The target is a TetR-like C-terminal domain-containing protein from Micrococcales.

Target sequence: AGQVGIAVPSLYKHVSSLADLRREVAIASVNDLTKAISTATTGRAGRDAVRAMADALREFAHRHPGRYAATQVAARPHDPLDVGLAASSAETLAVIASVLRGFDLPPEATIDVIRVLRSAVHGFVVLEIGGGFGLPRDLDRSFEFLVDTVTVGIERLSLQGSARQ

Starting minibinder sequence: DDSAEKILKVLKKILSMIEDLRDELKKSGGSNDDLDAQFEFIISMLKKIIKKIKDSGSIDDDAFFQIAQLIKFIKAILKELKAMRKR

Modelled complex:
């Protein structure tokens, strides 16, 4: 017997509840990530703080892959349901900006630097966890090189270090 | 603490809604052995996750992983039900 005109309750309500679940998991995961970064970078400055942050991100992703995946969804602008996620994400950005403050960056560069750091670490970690690095080379050394390379780029944007004269 | 309570509340709501959906499909004659097995698996998974979070007051890594899997399974059964309605 086929399904005949019997009303299945609106599937919209189930989709809405799943969105609520994803949102609360994302908020919890982002808050945990912020804690991990803050703990790792407290009492550190400059290059040391950037390395500690990068190491904390890598460790968080390895120890908590589900939580890390949940942190990769941005709050939707203008969605009142995402206000809590947006607030949690802003706290994370504030901690990262605090790590970068010692570099005395031009204000217009700060968001791009945050994106470079996040993208570089994210790309490495996703490939690492997914088994994407097949060549026989020490991954810890490669990660260290990635962080050093990004840090040199950040330093070149410093207002104190950019004098041409 | 606060996030565990919020997640637990949503999980309990989802459990109730899934149980209601299963019961409605049985009453309507739209269920089959495969759908019944999928519902019982999802309901069992929900109950285990809820109990784990209630007992500990927190969400550990295994619970986060299980919630991600739960979302995938619920999406799959909802997609299957949508396909059945088009018939």

All structures and outcomes are computed rather than measured, with each effect drawn from a comparison of predicted interfaces.

## Step 1: Lys6 and Ile7

When p.Lys6Glu and p.Ile7Lys are applied to the binder's helix 1, contact with the target should weaken sharply. Both original residues lie against target Glu24, and Ile7 also meets target Val25. The variant cannot be placed reliably, so any cause is an inference: Glu6 may repel target Glu24, while Lys7 puts a charge on a nonpolar contact. The starting design remains the current lead.

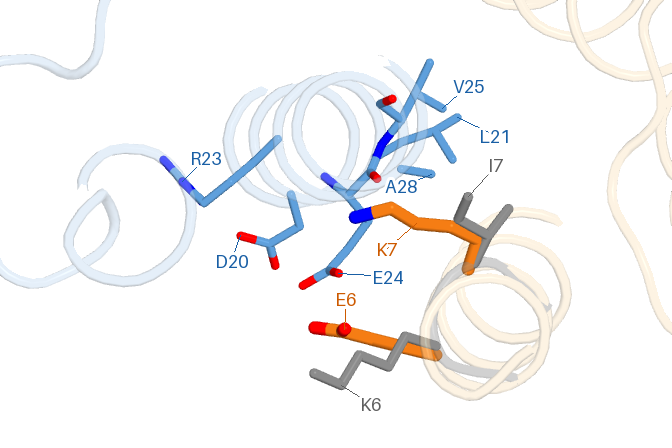
p.Lys6Glu and p.Ile7Lys overlaid on the earlier pose near target Glu24 and Val25, with old side chains gray, new ones orange and target residues blue. Only one of the repeated predictions is pictured each time, with dashes for its possible hydrogen bonds; the text follows the consensus of the predictions, so the two can differ.

## Step 2: Ile71 and Lys75

The binder bearing p.Ile71Trp and p.Lys75Phe in helix 3 is predicted to underperform the current lead. Position 71 keeps target Arg22 but trades Leu21 for Leu18, which Phe75 also touches. Removing the positive charge near target Arg22 ought to help, so a poor fit of the rings may outweigh that relief. Both mutations are dropped.

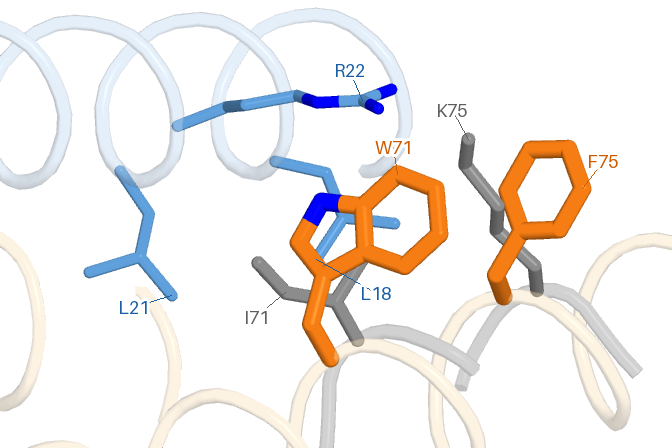
p.Ile71Trp and p.Lys75Phe beside target Leu18, Leu21 and Arg22.

## Step 3: Leu25 and Met84

What p.Leu25Val and p.Met84Val do, basically, is leave predicted binding as it was. In helix 1, position 25 goes from grazing target Val8 to resting on Ile6; in helix 3, position 84 shifts a faint contact from target Gln3 to Val4. These contacts appear peripheral, and neither mutation is kept.

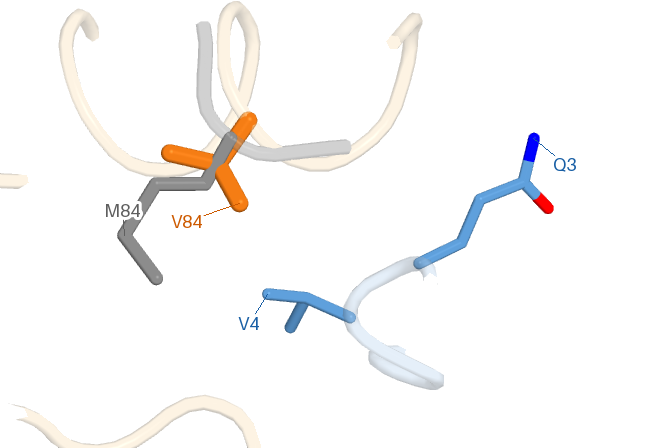
p.Met84Val near target Gln3 and Val4.

## Step 4: Leu11 and Ile74

Benchmarked against the current lead, the variant with p.Leu11Trp and p.Ile74Met ranks far lower for predicted binding. Binder Leu11 originally sits on target Leu21, and binder Ile74 on target Leu18; the variant has no dependable binding geometry. Tryptophan may be too bulky here, or methionine a poorer fit than branched isoleucine. Both are discarded.

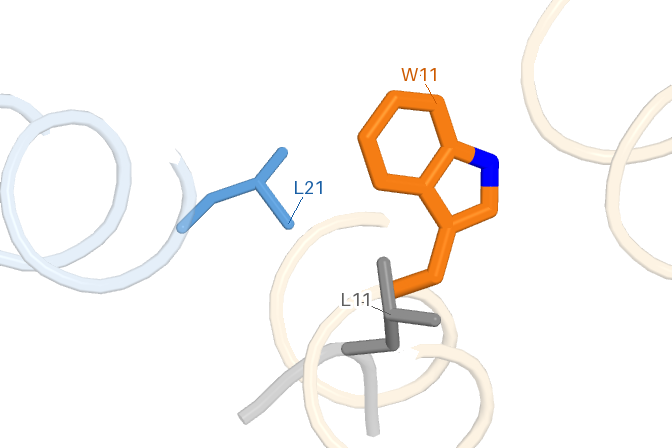
p.Leu11Trp beside target Leu21.

## Step 5: Val10 and Leu78

With p.Val10Ile and p.Leu78Tyr, predicted affinity improves over the current lead. In helix 1, Ile10 keeps target Asp20 and Leu21 and adds Glu24. In helix 3, Tyr78 spans target Leu11, His14, Val15 and Leu18, where leucine reaches only His14. Binder Ile14 and Ile71 also gain target Leu18. The larger side chains probably fill spare room, though their contributions cannot be separated. This variant becomes the current lead.

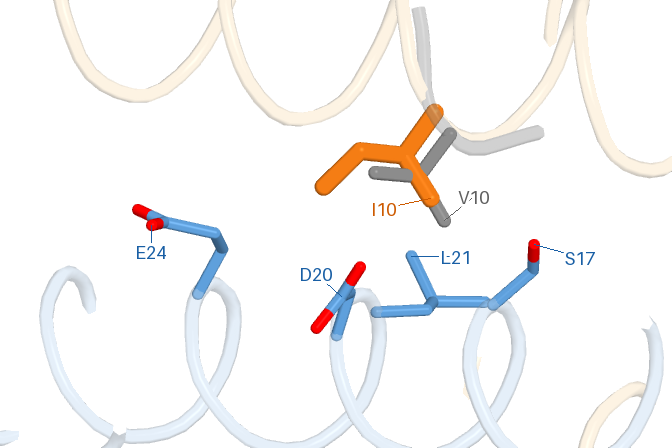
p.Val10Ile among target Ser17, Asp20, Leu21 and Glu24.

## Step 6: Lys13 and Ile67

The variant with p.Lys13Ala and p.Ile67Phe is predicted to bind less strongly than the current lead. Ala13 gives up a light touch on target Ser17, and position 67 moves from target Leu21 to Val25. Binder Ile71 and Lys75 both lose target Leu18, suggesting that the ring disturbs the seating of helix 3, although the alanine may contribute. Neither is kept.

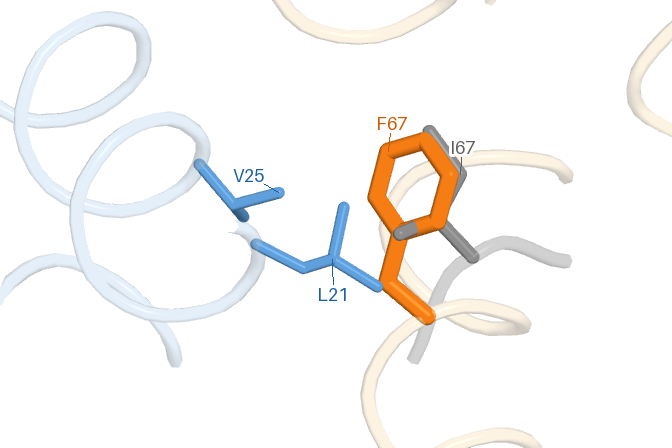
p.Ile67Phe with target Leu21 and Val25.

## Step 7: Ile10 and Lys13

When p.Ile10Lys and p.Lys13Arg are applied, contact with the target should persist about unchanged. Lys10 meets target Asp20, Leu21 and Glu24 just as isoleucine does, plausibly because its hydrocarbon stem can pack while its charge suits the acidic neighbors. Position 13 goes from brushing target Ser17 to lying near the like charge of target Lys13. The current lead stands.

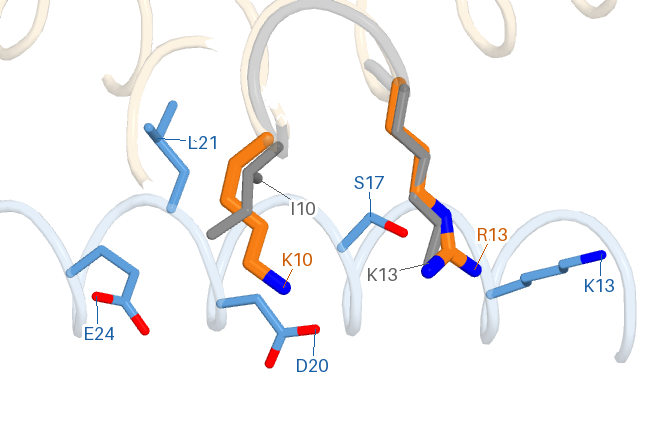
p.Ile10Lys and p.Lys13Arg near target Lys13, Asp20, Leu21 and Glu24.

## Step 8: Phe64 and Met84

The binder bearing p.Phe64Thr and p.Met84Tyr underperforms the current lead in the predictions. Early in helix 3, Phe64 covers target Val25, Ala28 and Arg67, whereas threonine reaches only Gly66 and Arg67. Position 84 makes no lasting contact in either form. Lost nonpolar coverage is therefore the likelier cause, despite new contacts from binder Phe65 and Ile67. The pair is dropped.

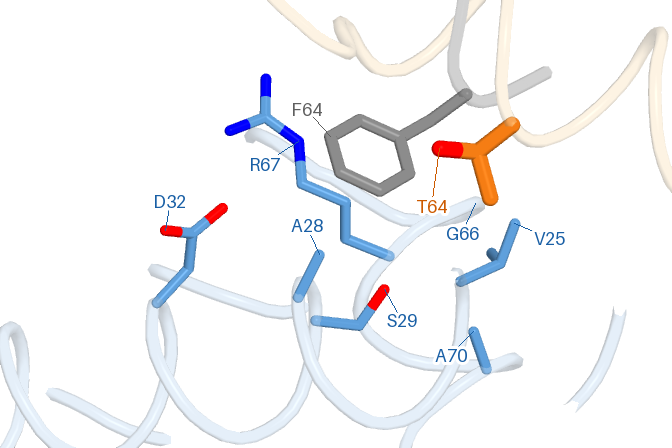
p.Phe64Thr among target Val25, Ala28, Gly66 and Arg67.

## Step 9: Phe64 and Leu81

What p.Phe64Leu and p.Leu81Val do is reduce predicted binding. Leu64 holds target Val25 and Arg67 but loses Ala28, while position 81, previously out of steady contact, just grazes target Ile6 and Leu11. Together with step 8, this suggests that position 64 needs the ring's breadth as well as its hydrophobicity, though neither step isolates it. Both mutations are set aside.

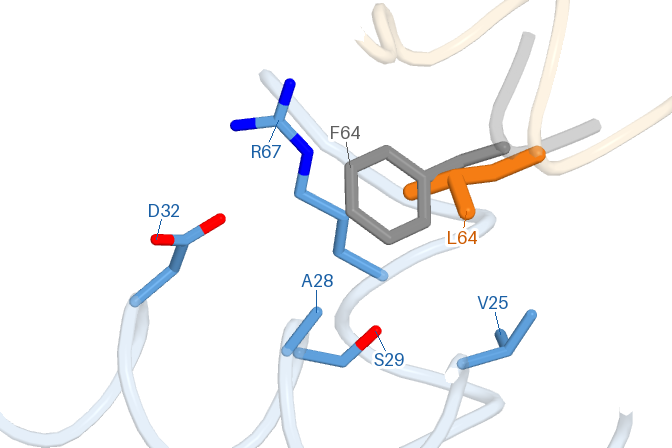
p.Phe64Leu beside target Val25, Ala28 and Arg67.

## Step 10: Lys82 and Arg85

Against the current lead, the variant with p.Lys82Ala and p.Arg85Asn ranks about equally for computed binding. Ala82 retains little of lysine's contact with target Leu11, and Asn85 exchanges packing against target Val8 for a hydrogen bond to the backbone of target Ile6. The end of helix 3 seems tolerant, and neither mutation is adopted.

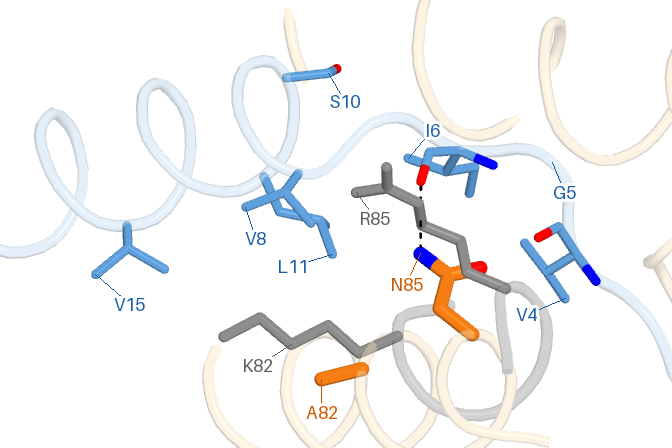
p.Lys82Ala and p.Arg85Asn near target Ile6, Val8 and Leu11.

## Step 11: Ser28 and Leu81

With p.Ser28Thr and p.Leu81Ile, predicted affinity stays near that of the current lead. Neither original residue engages the target consistently. Thr28 now touches target Ala7 and hydrogen-bonds to its backbone, and Ile81 meets target Leu11. Extra contacts at this edge apparently add little, and the pair is not carried forward.

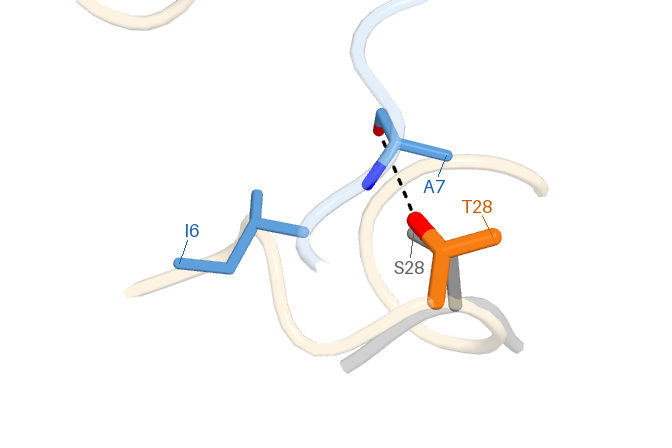
p.Ser28Thr beside target Ile6 and Ala7.

## Step 12: Ile71 and Lys75

The variant with p.Ile71Tyr and p.Lys75Tyr is expected to bind about as strongly as the current lead. Tyr71 loses target Leu18, keeps Leu21 and Arg22, and hydrogen-bonds to the Arg22 backbone; position 75 stays on target Leu18. Aromatics can thus fit here, and the contrast with step 2 may reflect ring shape, the hydrogen bond or the different parent design. Neither mutation is kept.

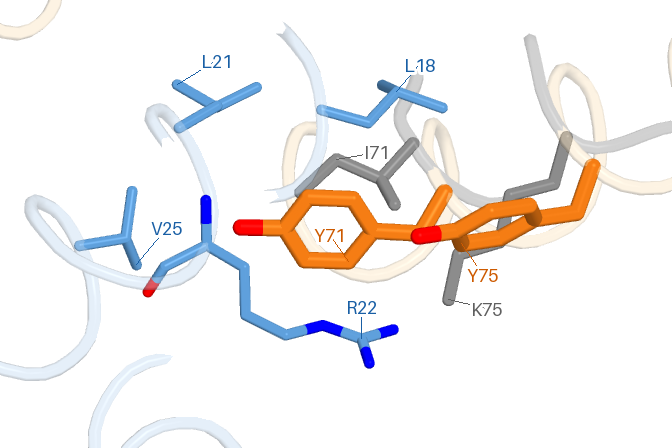
p.Ile71Tyr and p.Lys75Tyr with target Leu18, Leu21, Arg22 and Val25.

## Step 13: Lys13 and Ile71

When p.Lys13Arg and p.Ile71Val are applied, contact with the target should remain about as strong. Where lysine only brushes target Ser17, Arg13 hydrogen-bonds to it and forms a salt bridge with target Asp20. The shorter Val71 keeps target Leu18 and Arg22 but loses Leu21, so a gain and a loss may cancel. The current lead is unchanged.

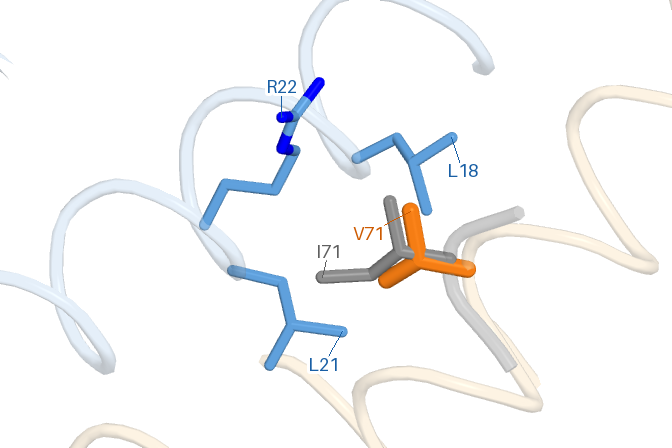
p.Ile71Val near target Leu18, Leu21 and Arg22.

## Step 14: Lys13 and Ile18

The binder bearing p.Lys13Arg and p.Ile18Gln is predicted to outperform the current lead. Arg13 again engages target Ser17 and Asp20, a pairing suited to arginine's several hydrogen-bond donors, this time with binder Ile71 intact. Position 18 in helix 1 has no stable target contact before or after. Arginine is the more visible explanation, but it is never tested alone, and glutamine may help indirectly. Both mutations enter the current lead.

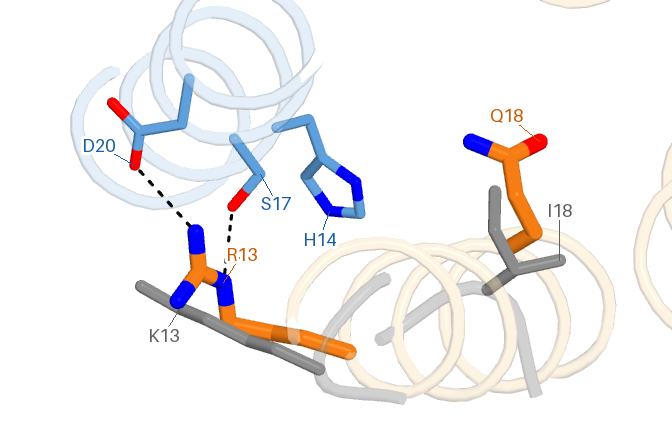
p.Lys13Arg and p.Ile18Gln with target His14, Ser17 and Asp20.

## Step 15: Met17 and Ser28

In essence, p.Met17Gln and p.Ser28Ala leave modelled binding where it was. Gln17 keeps methionine's contact with target His14 and replaces packing against target Lys13 with hydrogen bonds to His14 and Ser17. Ala28 picks up target Val4, while binder Lys82 loses target Leu11. The exchanges seem to balance, and neither mutation is retained.

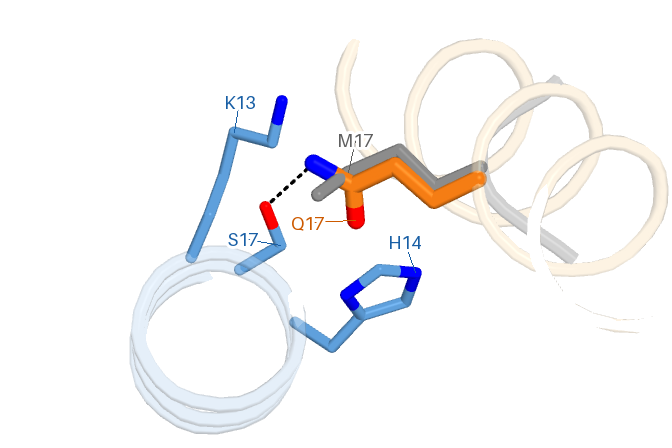
p.Met17Gln beside target Lys13, His14 and Ser17.

## Step 16: Asp61 and Lys75

Compared with the current lead, the variant with p.Asp61Gln and p.Lys75Glu ranks lower for predicted binding. At the start of helix 3, Asp61 hydrogen-bonds to target His64 and pairs with Arg67; neutral Gln61 merely rests on target Pro65. Binder Phe64 also loses target Ala28. Glu75 turns a like-charge encounter with target Arg22 into a salt bridge, so the loss around position 61 probably dominates. Both are rejected.

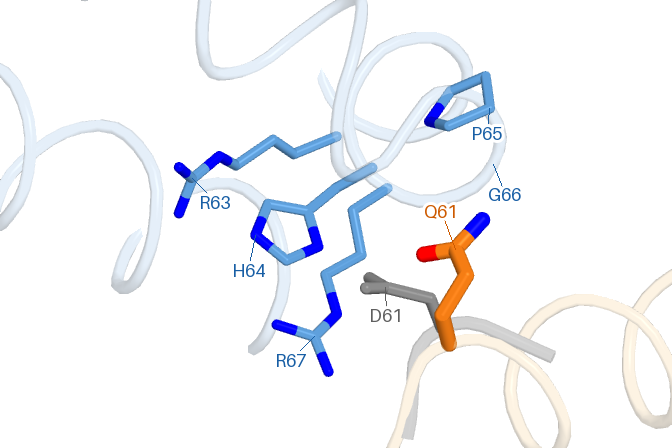
p.Asp61Gln near target His64, Pro65 and Arg67.

## The resulting design

The best design comes from step 14 and carries p.Val10Ile, p.Lys13Arg, p.Ile18Gln and p.Leu78Tyr. Its predicted binding is far better than that of the starting design, and its interface is modelled with confidence.

Final sequence: DDSAEKILKILKRILSMQEDLRDELKKSGGSNDDLDAQFEFIISMLKKIIKKIKDSGSIDDDAFFQIAQLIKFIKAIYKELKAMRKR

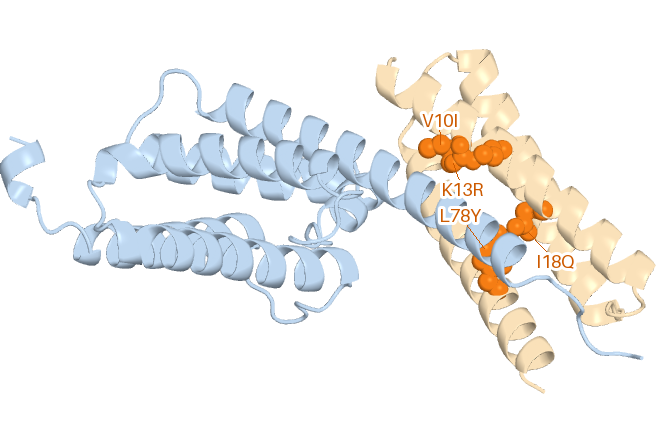
The final complex, with the target pale blue, the binder pale orange and the mutated side chains as orange spheres.

The predictions favor two binder helices covering target Leu18, Leu21 and Val25 with aliphatic side chains, supplied by binder Ile7, Leu11, Ile14, Ile67, Ile71 and Ile74. Aromatics flank this core: binder Phe64 over target Val25, Ala28 and Arg67, and binder Tyr78 over target Leu11, His14, Val15 and Leu18. At the rim, they favor an acidic residue at binder position 61 for target His64 and Arg67, arginine at 13 for target Ser17 and Asp20, and isoleucine or lysine at 10 to reach target Glu24.

Because all mutations come in pairs, the cautions are inferences. The predictions argue against charge at binder position 7, an acid at 6, bulky rings at 11 or 67, methionine at 74, Trp71 with Phe75, a smaller residue at 64 and a neutral one at 61. Binder positions 25, 28, 82 and 85 tolerate the substitutions tried, but new contacts at that end bring no clear predicted gain.